Interviewer: The target is Cu-Zn superoxide dismutase from Halocynthia roretzi: SIKAVCVLVGSVKGTLNFKQDAIGSCTVTGEVSGLIPGKHGFHIHEYGDLTNGCTSSGGHFNPFKQIHGAPEDDIRHVGDLGNITADSSGVATVNITDRMISLTGEHSIIGRAVVVHAGEDDLGKGGHEDSKTTGHAGGRLSCGVIGINHL

The starting binder is a nanobody: QVQLVESGGGLVQAGGSLRLSCAASGFTVSENTMAWFRRAPGKEREFVAAIYGSGGSTFYTDSVKGRFTISRDHAKNTVSLQMNSLRPEDTAVYYCAALVWNPTLGRRRLYWGQGTRVTVSA

Here is the predicted structure of the unmutated complex.
């Protein structure tokens, strides 16, 4: 099986581990700390290019040219992983199993970026102009490149 | 030890302004994420504004965008919330919060002030 890792550094930091199972689902686990309590948009962005901080990572990874949605929606960006929730101490425990992201094949997320957002992803349902593109999740607090895990 | 003390609350007419201040001790405000939350009577505490890390990126809840401004003052070690164009629905107890490293836990912990009351009359 293929494993991947993403390290988020700075005041919002953490380590995210990715594991592709035999039937094609990908599980993301780890912790992200330094977050204001509440929900924070959590997405795979197209480029693992952090030369201009999180801005250079581009938009949500969207190889099928869909609108933004919830992870459970049929219509979504491949990178649309919804929200992580920070508890009262500022820590989000991540445990996501997703049917669309993959560590193999043409649309692999290896080499792309994780971005954690300042606000809540409205999952495309918030009625704002950017609900259907970014989920109205606001600015990019932290990001990291998804790399092949040497373990 | 980490302490946060809010001040600047009071009674103000709709359309008016108030400036809340939060004096911090036990850590450096300019290096840490600071936030304001509020709790209206009978409601749960809600996020208002944050200023993140040493980079100083700011974020606001939608209902206060354009009216409220969060800022930090390194020399005074304070965080402030400038509240303009106040509305009756802004009436709440406002709380200062900080994410500060806790060496016993080996991670950052959220610390809270005791709150300052803001009342906006019609």
């Amino acid at each position: 099986s293929i494993k991947a890792v993403c390290v988020l550094v700075g005041s919002v930091k953490g380590t995210l581990n990715f594991k592709q199972d035999a039937i094609g689902s990908c599980t993301v686990t780890g912790e992200v700390s330094g977050l204001i309590p509440g929900k924070h948009g959590f997405h795979i962005h197209e480029y693992g290019d952090l030369t201009n901080g999180c801005t250079s990572s581009g938009g949500h990874f969207n190889p099928f040219k869909q609108i933004h949605g919830a992870p459970e929606d049929d219509i979504r960006h491949v990178g649309d992983l919804g929200n992580i929730t920070a508890d009262s101490s500022g820590v989000a425990t991540v445990n996501i199993t997703d049917r669309m992201i993959s560590l193999t094949g043409e649309h692999s997320i290896i080499g792309r970026a994780v971005v954690v957002h300042a606000g809540e992803d409205d999952l495309g349902k918030g009625g704002h102009e950017d609900s259907k593109t970014t989920g109205h999740a606001g600015g990019r607090l932290s990001c990291g490149v998804i790399g092949i895990n040497h373990l | 030890q980490v302490q946060l003390v809010e001040s600047g609350g009071g009674l103000v007419q709709a359309g008016g302004s108030l400036r809340l201040s939060c004096a911090a001790s036990g850590f450096t405000v300019s290096e840490n994420t600071m936030a304001w939350f509020r709790r209206a009577p009978g409601k749960e505490r809600e996020f208002v504004a944050a200023i993140y890390g040493s980079g100083g990126s700011t974020f606001y809840t939608d209902s206060v965008k354009g009216r409220f401004t969060i800022s930090r003052d390194h020399a005074k070690n304070t965080v402030s919330l400038q509240m303009n164009s106040l509305r009756p629905e802004d009436t709440a107890v406002y709380y200062c919060a900080a994410l500060v490293w806790n060496p016993t836990l080996g991670r950052r912990r959220l610390y809270w002030g005791q709150g300052t009351r803001v009342t906006v009359s019609a």

Where does it sit?

Designer: Mostly on loops around the target's Ile36, which meets binder Thr33 in CDR1, Ala50 and Tyr52 in CDR2, Leu99 in CDR3, and framework Phe37 and Phe47. Numbering is sequential along each chain. All structures and binding effects here are computed and would need experiments to confirm them.

Interviewer: How does Ala50Phe/Phe59Trp, in the binder's CDR2, affect binding?

Designer: Predicted binding suffers badly. Ala50 lies against target Ile36, and Phe59 against target Ala118. Enlarging both may crowd the interface, but the variant has no reliable pose to inspect.

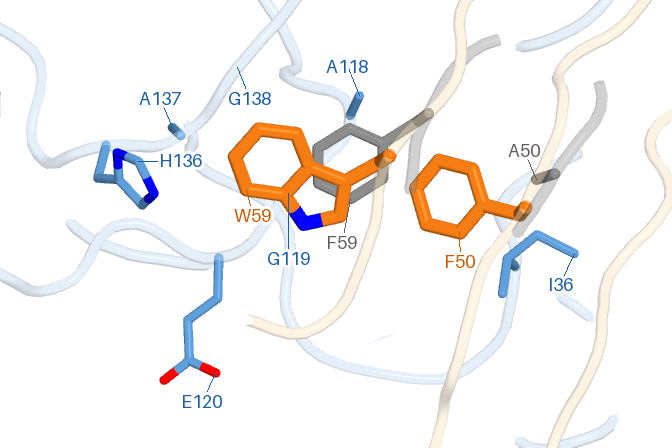
Ala50Phe/Phe59Trp near target Ile36 and Ala118, with old side chains gray, new ones orange and target residues blue. Dashes in these pictures mark polar contacts in a single prediction; the text counts only contacts that most of the models share.

Interviewer: After Tyr52Ile/Phe59Ser/Arg108Ser, does binding go down?

Designer: Yes, steeply in the prediction, leaving no dependable pose. Tyr52 covers target Val12, Ile36 and Leu141, while Arg108 in CDR3 only grazes the target. Removing two aromatic rings plausibly costs hydrophobic contact.

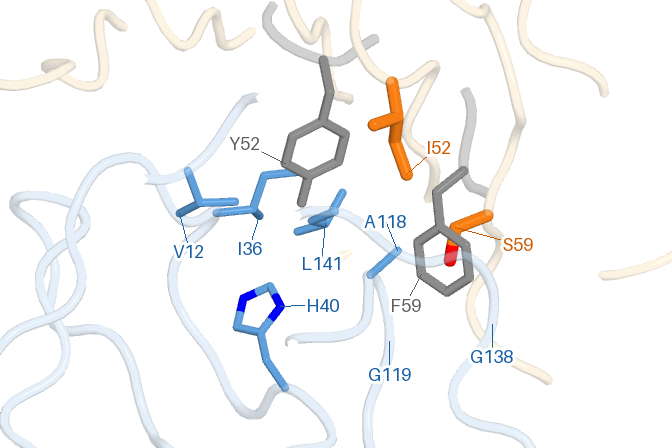
Tyr52Ile/Phe59Ser with target Val12, Ile36, Ala118 and Leu141.

Interviewer: With Thr33Met/Phe59Asn, would the binder hold more firmly?

Designer: No, far less firmly as modelled, and its placement is uncertain. Methionine may crowd target Ile36, or polar asparagine may suit target Ala118 poorly.

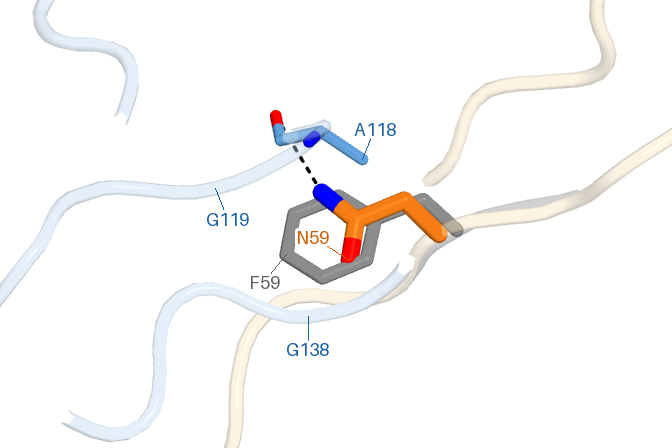
Phe59Asn with target Ala118, Gly119 and Gly138.

Interviewer: Does binding survive Ser54Glu/Ser57Ile intact?

Designer: Yes, and it is predicted to improve, making this the best design so far. Neither CDR2 serine has a lasting target contact, nor does Glu54, but Ile57 reaches target Leu141. That hydrophobic pairing could explain the gain, though the edits come together.

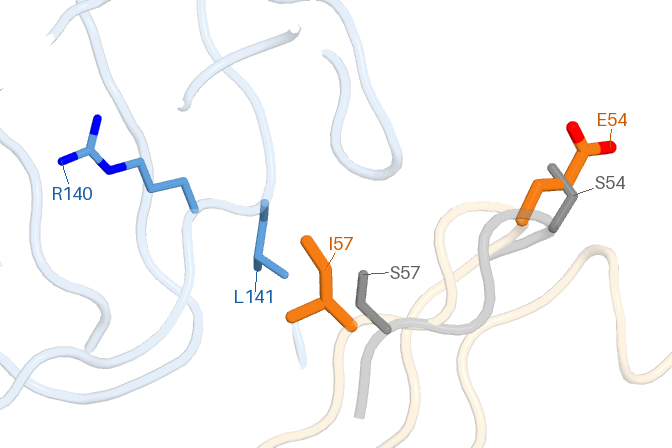
Ser54Glu/Ser57Ile with target Arg140 and Leu141.

Interviewer: Building on that, characterise the effect of Arg107Gln.

Designer: Computed binding is essentially unaltered, so the edit is dropped. This CDR3 arginine has no persistent target partner, and glutamine merely brushes target Val91, suggesting a peripheral position.

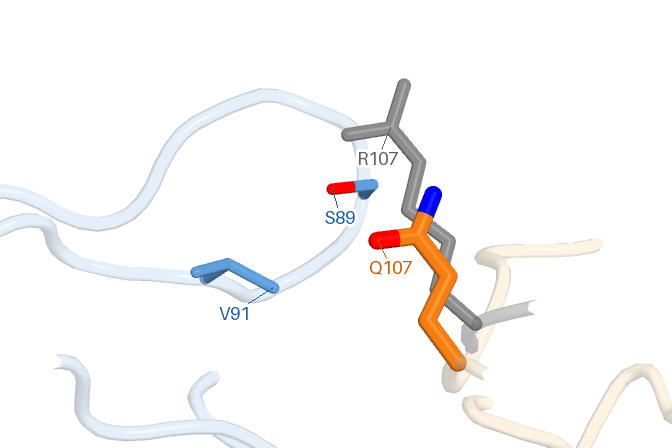
Arg107Gln with target Ser89 and Val91.

Interviewer: Does binding fall after Glu54Gly/Ile57Ser?

Designer: Yes, predicted binding falls sharply, with no trustworthy pose. Restoring serine probably forfeits the contact with target Leu141, and glycine may also loosen CDR2.

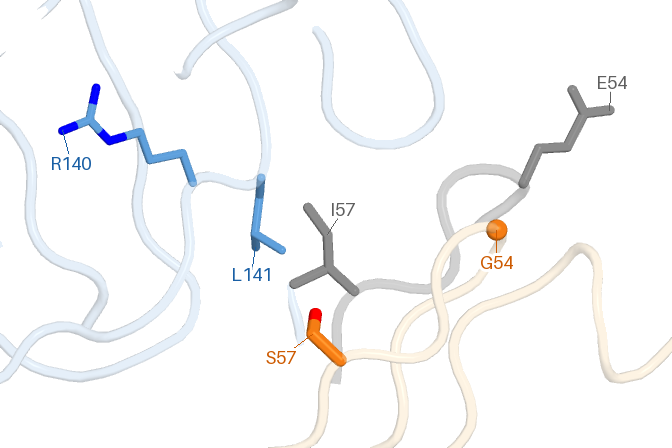
Glu54Gly/Ile57Ser with target Arg140 and Leu141.

Interviewer: Would Ile57Val/Leu99Tyr give a firmer hold?

Designer: No, a much weaker one is expected, and the pose is unresolved. Leu99 fits against target Gly34, Leu35 and Ile36, where tyrosine may be too bulky. The shorter valine might also fall short of target Leu141.

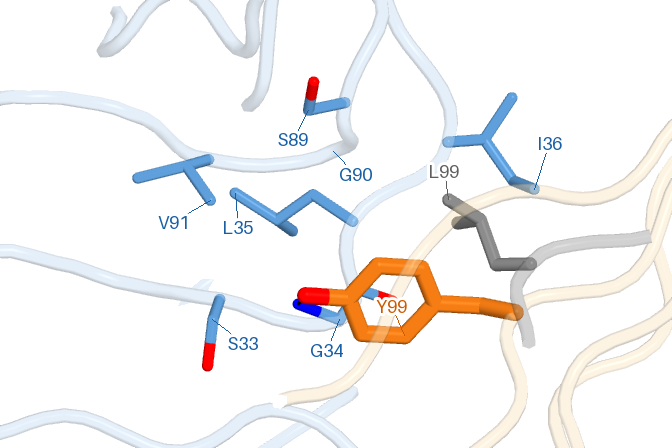
Leu99Tyr with target Gly34, Leu35 and Ile36.

Interviewer: Does binding withstand Phe59Ile?

Designer: Yes, it stays about level in the prediction, and Phe59 is retained. The ring touches target Ala118, Gly119 and Gly138. Isoleucine keeps the first two, while binder Glu54 gains hydrogen bonds to target Ser11. A hydrophobic side chain without a ring apparently suffices here.

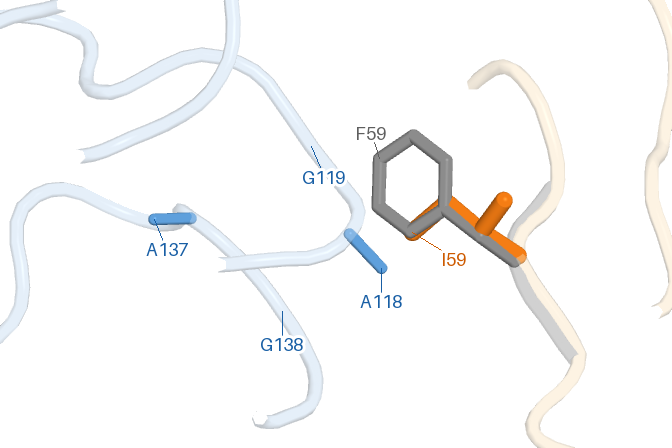
Phe59Ile with target Ala118, Gly119 and Gly138.

Interviewer: What does Thr33Ala/Arg108Trp/Arg109Ala do to binding?

Designer: Modelled binding improves, and this becomes the best design so far. Both CDR3 arginines only skim the target. Trp108 lies against target Ser33 and Gly34 and hydrogen-bonds to that serine, while Ala109 has no lasting contact. Ala33 still meets target Ile36, and binder Leu99 adds target Gly90. A flat ring may suit the backbone exposed at a glycine, but no edit can be credited alone.

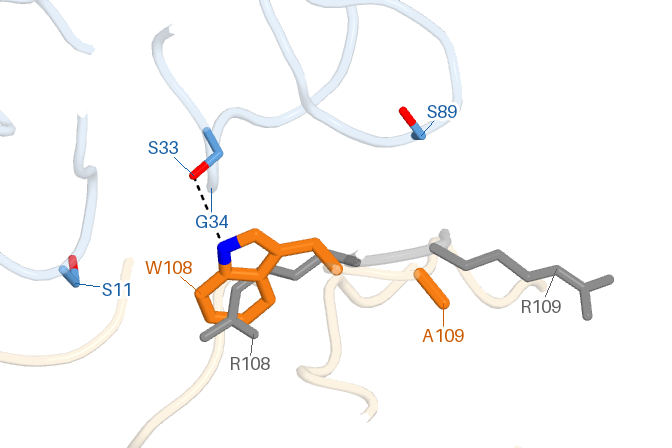
Arg108Trp/Arg109Ala with target Ser33, Gly34 and Ser89.

Interviewer: Does binding go down with Ala33Thr/Ala50Trp/Ile57Phe?

Designer: Yes, it is predicted to go down. Where Ala50 just grazes target Ile36, tryptophan contacts target Ile36, His40, Ala118 and Leu141 and hydrogen-bonds to the Ala118 backbone. But Phe57 loses target Leu141, and the grip on Ile36 loosens: binder Thr33 only brushes it, Ala35 and Phe37 leave it, and Tyr52 loses its hydrogen bond to that residue's backbone. The new contacts, including some elsewhere, seem not to repay those losses.

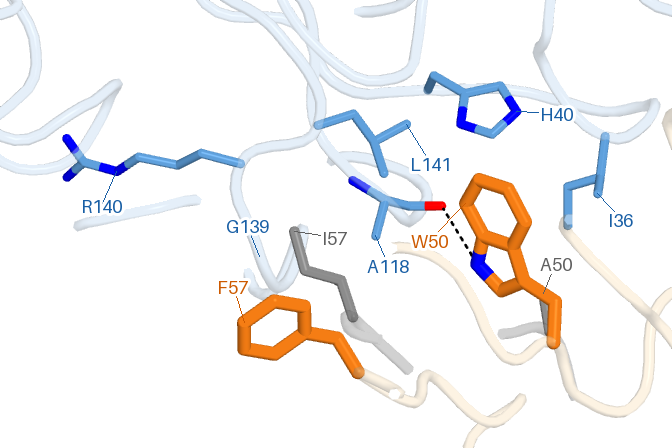
Ala50Trp/Ile57Phe with target Ile36, His40, Ala118 and Leu141.

Interviewer: Would the binder hold more firmly with Leu110Met?

Designer: No, about as firmly as before by the prediction, so leucine stays. At this CDR3 position, both hydrophobic side chains rest on target Pro37 and Ser88. Binder Trp108 loses its hydrogen bond to target Ser33, without evident net cost.

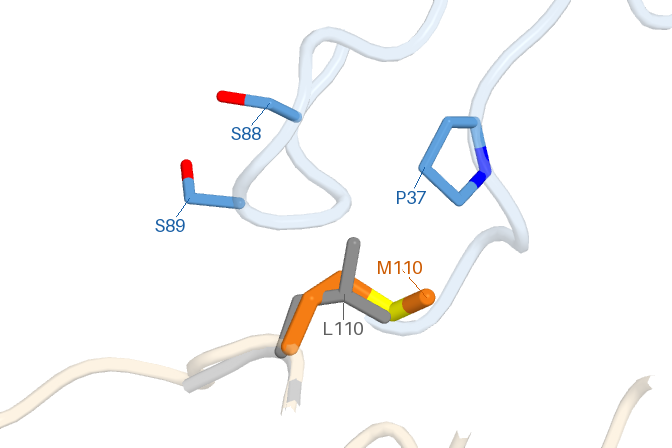
Leu110Met with target Pro37, Ser88 and Ser89.

Interviewer: Does binding come through Gly53Pro intact?

Designer: Yes, and computed binding improves, so this is now the best design so far. Gly53 has no stable target contact, and proline touches target Ser11 only lightly. Next door, binder Glu54 gains hydrogen bonds to that serine's side chain and backbone, although framework Asp62 loses one to target His136. Proline's rigidity may steady CDR2 and position the glutamate.

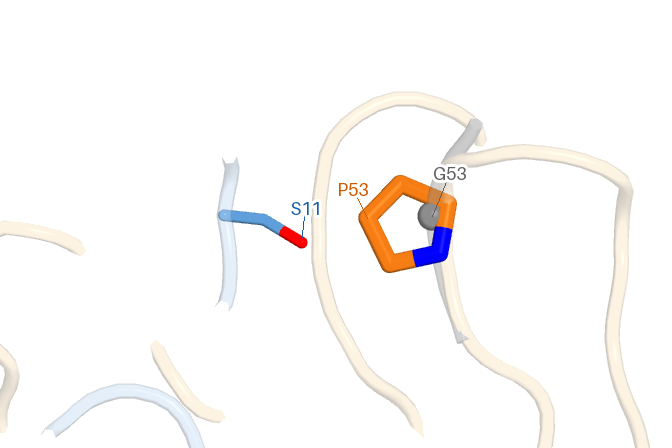
Gly53Pro with target Ser11.

Interviewer: Describe the effect of Tyr52Leu/Pro53Tyr/Ile57Asn.

Designer: Predicted binding suffers greatly, and no convincing pose emerges. Leucine lacks tyrosine's ring and hydroxyl, the proline constraint goes, and a polar side chain replaces a partner of target Leu141. Any of these could contribute.

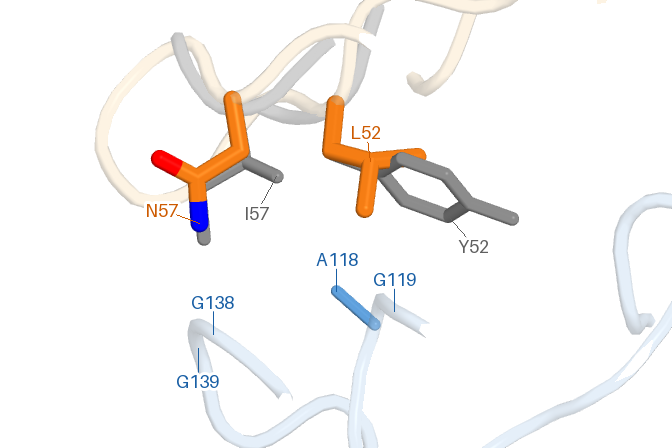
Tyr52Leu/Ile57Asn, with the old binder overlaid on the new pose, near target Ala118, Gly119, Gly138 and Gly139.

Interviewer: After Leu110His, does binding drop?

Designer: Yes, a large drop is computed, with no reliable placement. Since leucine and methionine both work against target Pro37 and Ser88, histidine's ring is probably too polar or poorly shaped for that spot.

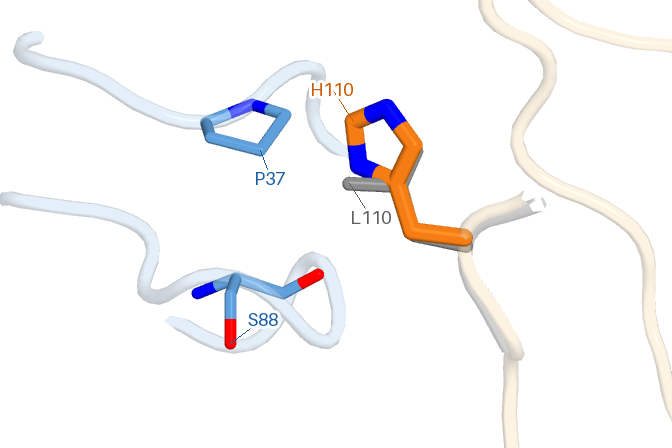
Leu110His with target Pro37 and Ser88.

Interviewer: Would Tyr52Ile/Ile57Tyr tighten the hold?

Designer: No, the predicted hold is far looser and the pose indeterminate. Exchanging these residues keeps the composition, so placement seems to matter. Isoleucine's side chain cannot hydrogen-bond to the target's Ile36 backbone, and tyrosine may fit badly beside target Leu141.

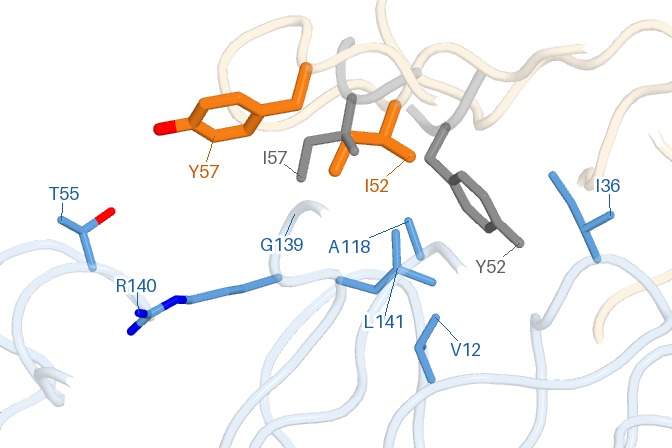
Tyr52Ile/Ile57Tyr with target Val12, Ile36 and Leu141.

Interviewer: Does binding survive Leu99Gly intact?

Designer: No, modelled binding weakens severely, without a settled pose. Glycine removes the side chain that spans target Gly34, Leu35, Ile36 and Gly90, probably leaving a gap and a more flexible CDR3.

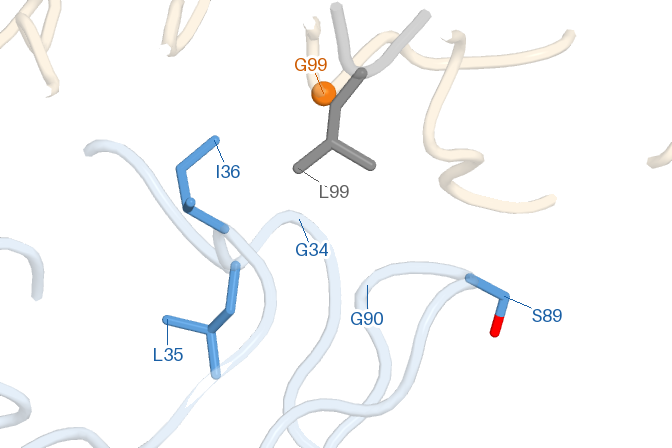
Leu99Gly with target Gly34, Leu35, Ile36 and Gly90.

Interviewer: Which design is best overall?

Designer: The one carrying Thr33Ala/Gly53Pro/Ser54Glu/Ser57Ile/Arg108Trp/Arg109Ala: QVQLVESGGGLVQAGGSLRLSCAASGFTVSENAMAWFRRAPGKEREFVAAIYPEGGITFYTDSVKGRFTISRDHAKNTVSLQMNSLRPEDTAVYYCAALVWNPTLGRWALYWGQGTRVTVSA

It is predicted to bind far better than the starting nanobody, with moderate confidence in the modelled interface.

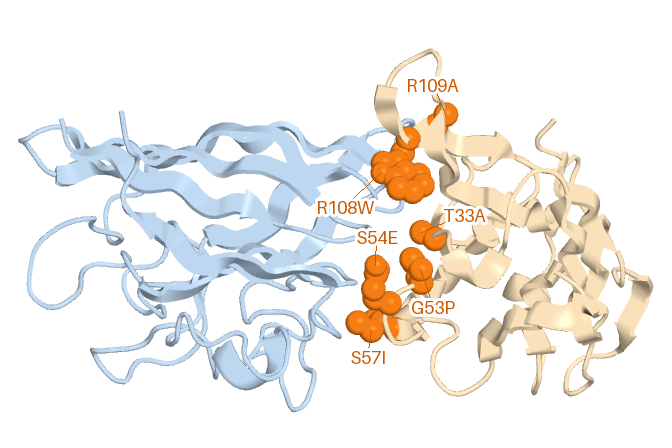
The whole final complex, target pale blue and binder pale orange, with side chains that differ from the start as orange spheres.

Interviewer: What does this target want from a binder?

Designer: The predictions favor a hydrophobic enclosure for target Ile36, built from the binder's small Ala33 and Ala35, aromatic Phe37, Phe47 and Tyr52, and Leu99, with Tyr52 also hydrogen-bonding to the target backbone. Around it, they favor Ile57 against target Leu141, phenylalanine or isoleucine at 59 against target Ala118, and leucine or methionine at 110 against target Pro37. At the rim, they favor Pro53 beside a Glu54 that bonds to target Ser11 and, less certainly, Trp108 over target Gly34.

They argue against glycine at binder position 99 and histidine at 110. From combined edits only, they also discourage replacing Tyr52, putting aromatic rings at 50, 57 or 99, and putting small polar side chains at 57 or 59.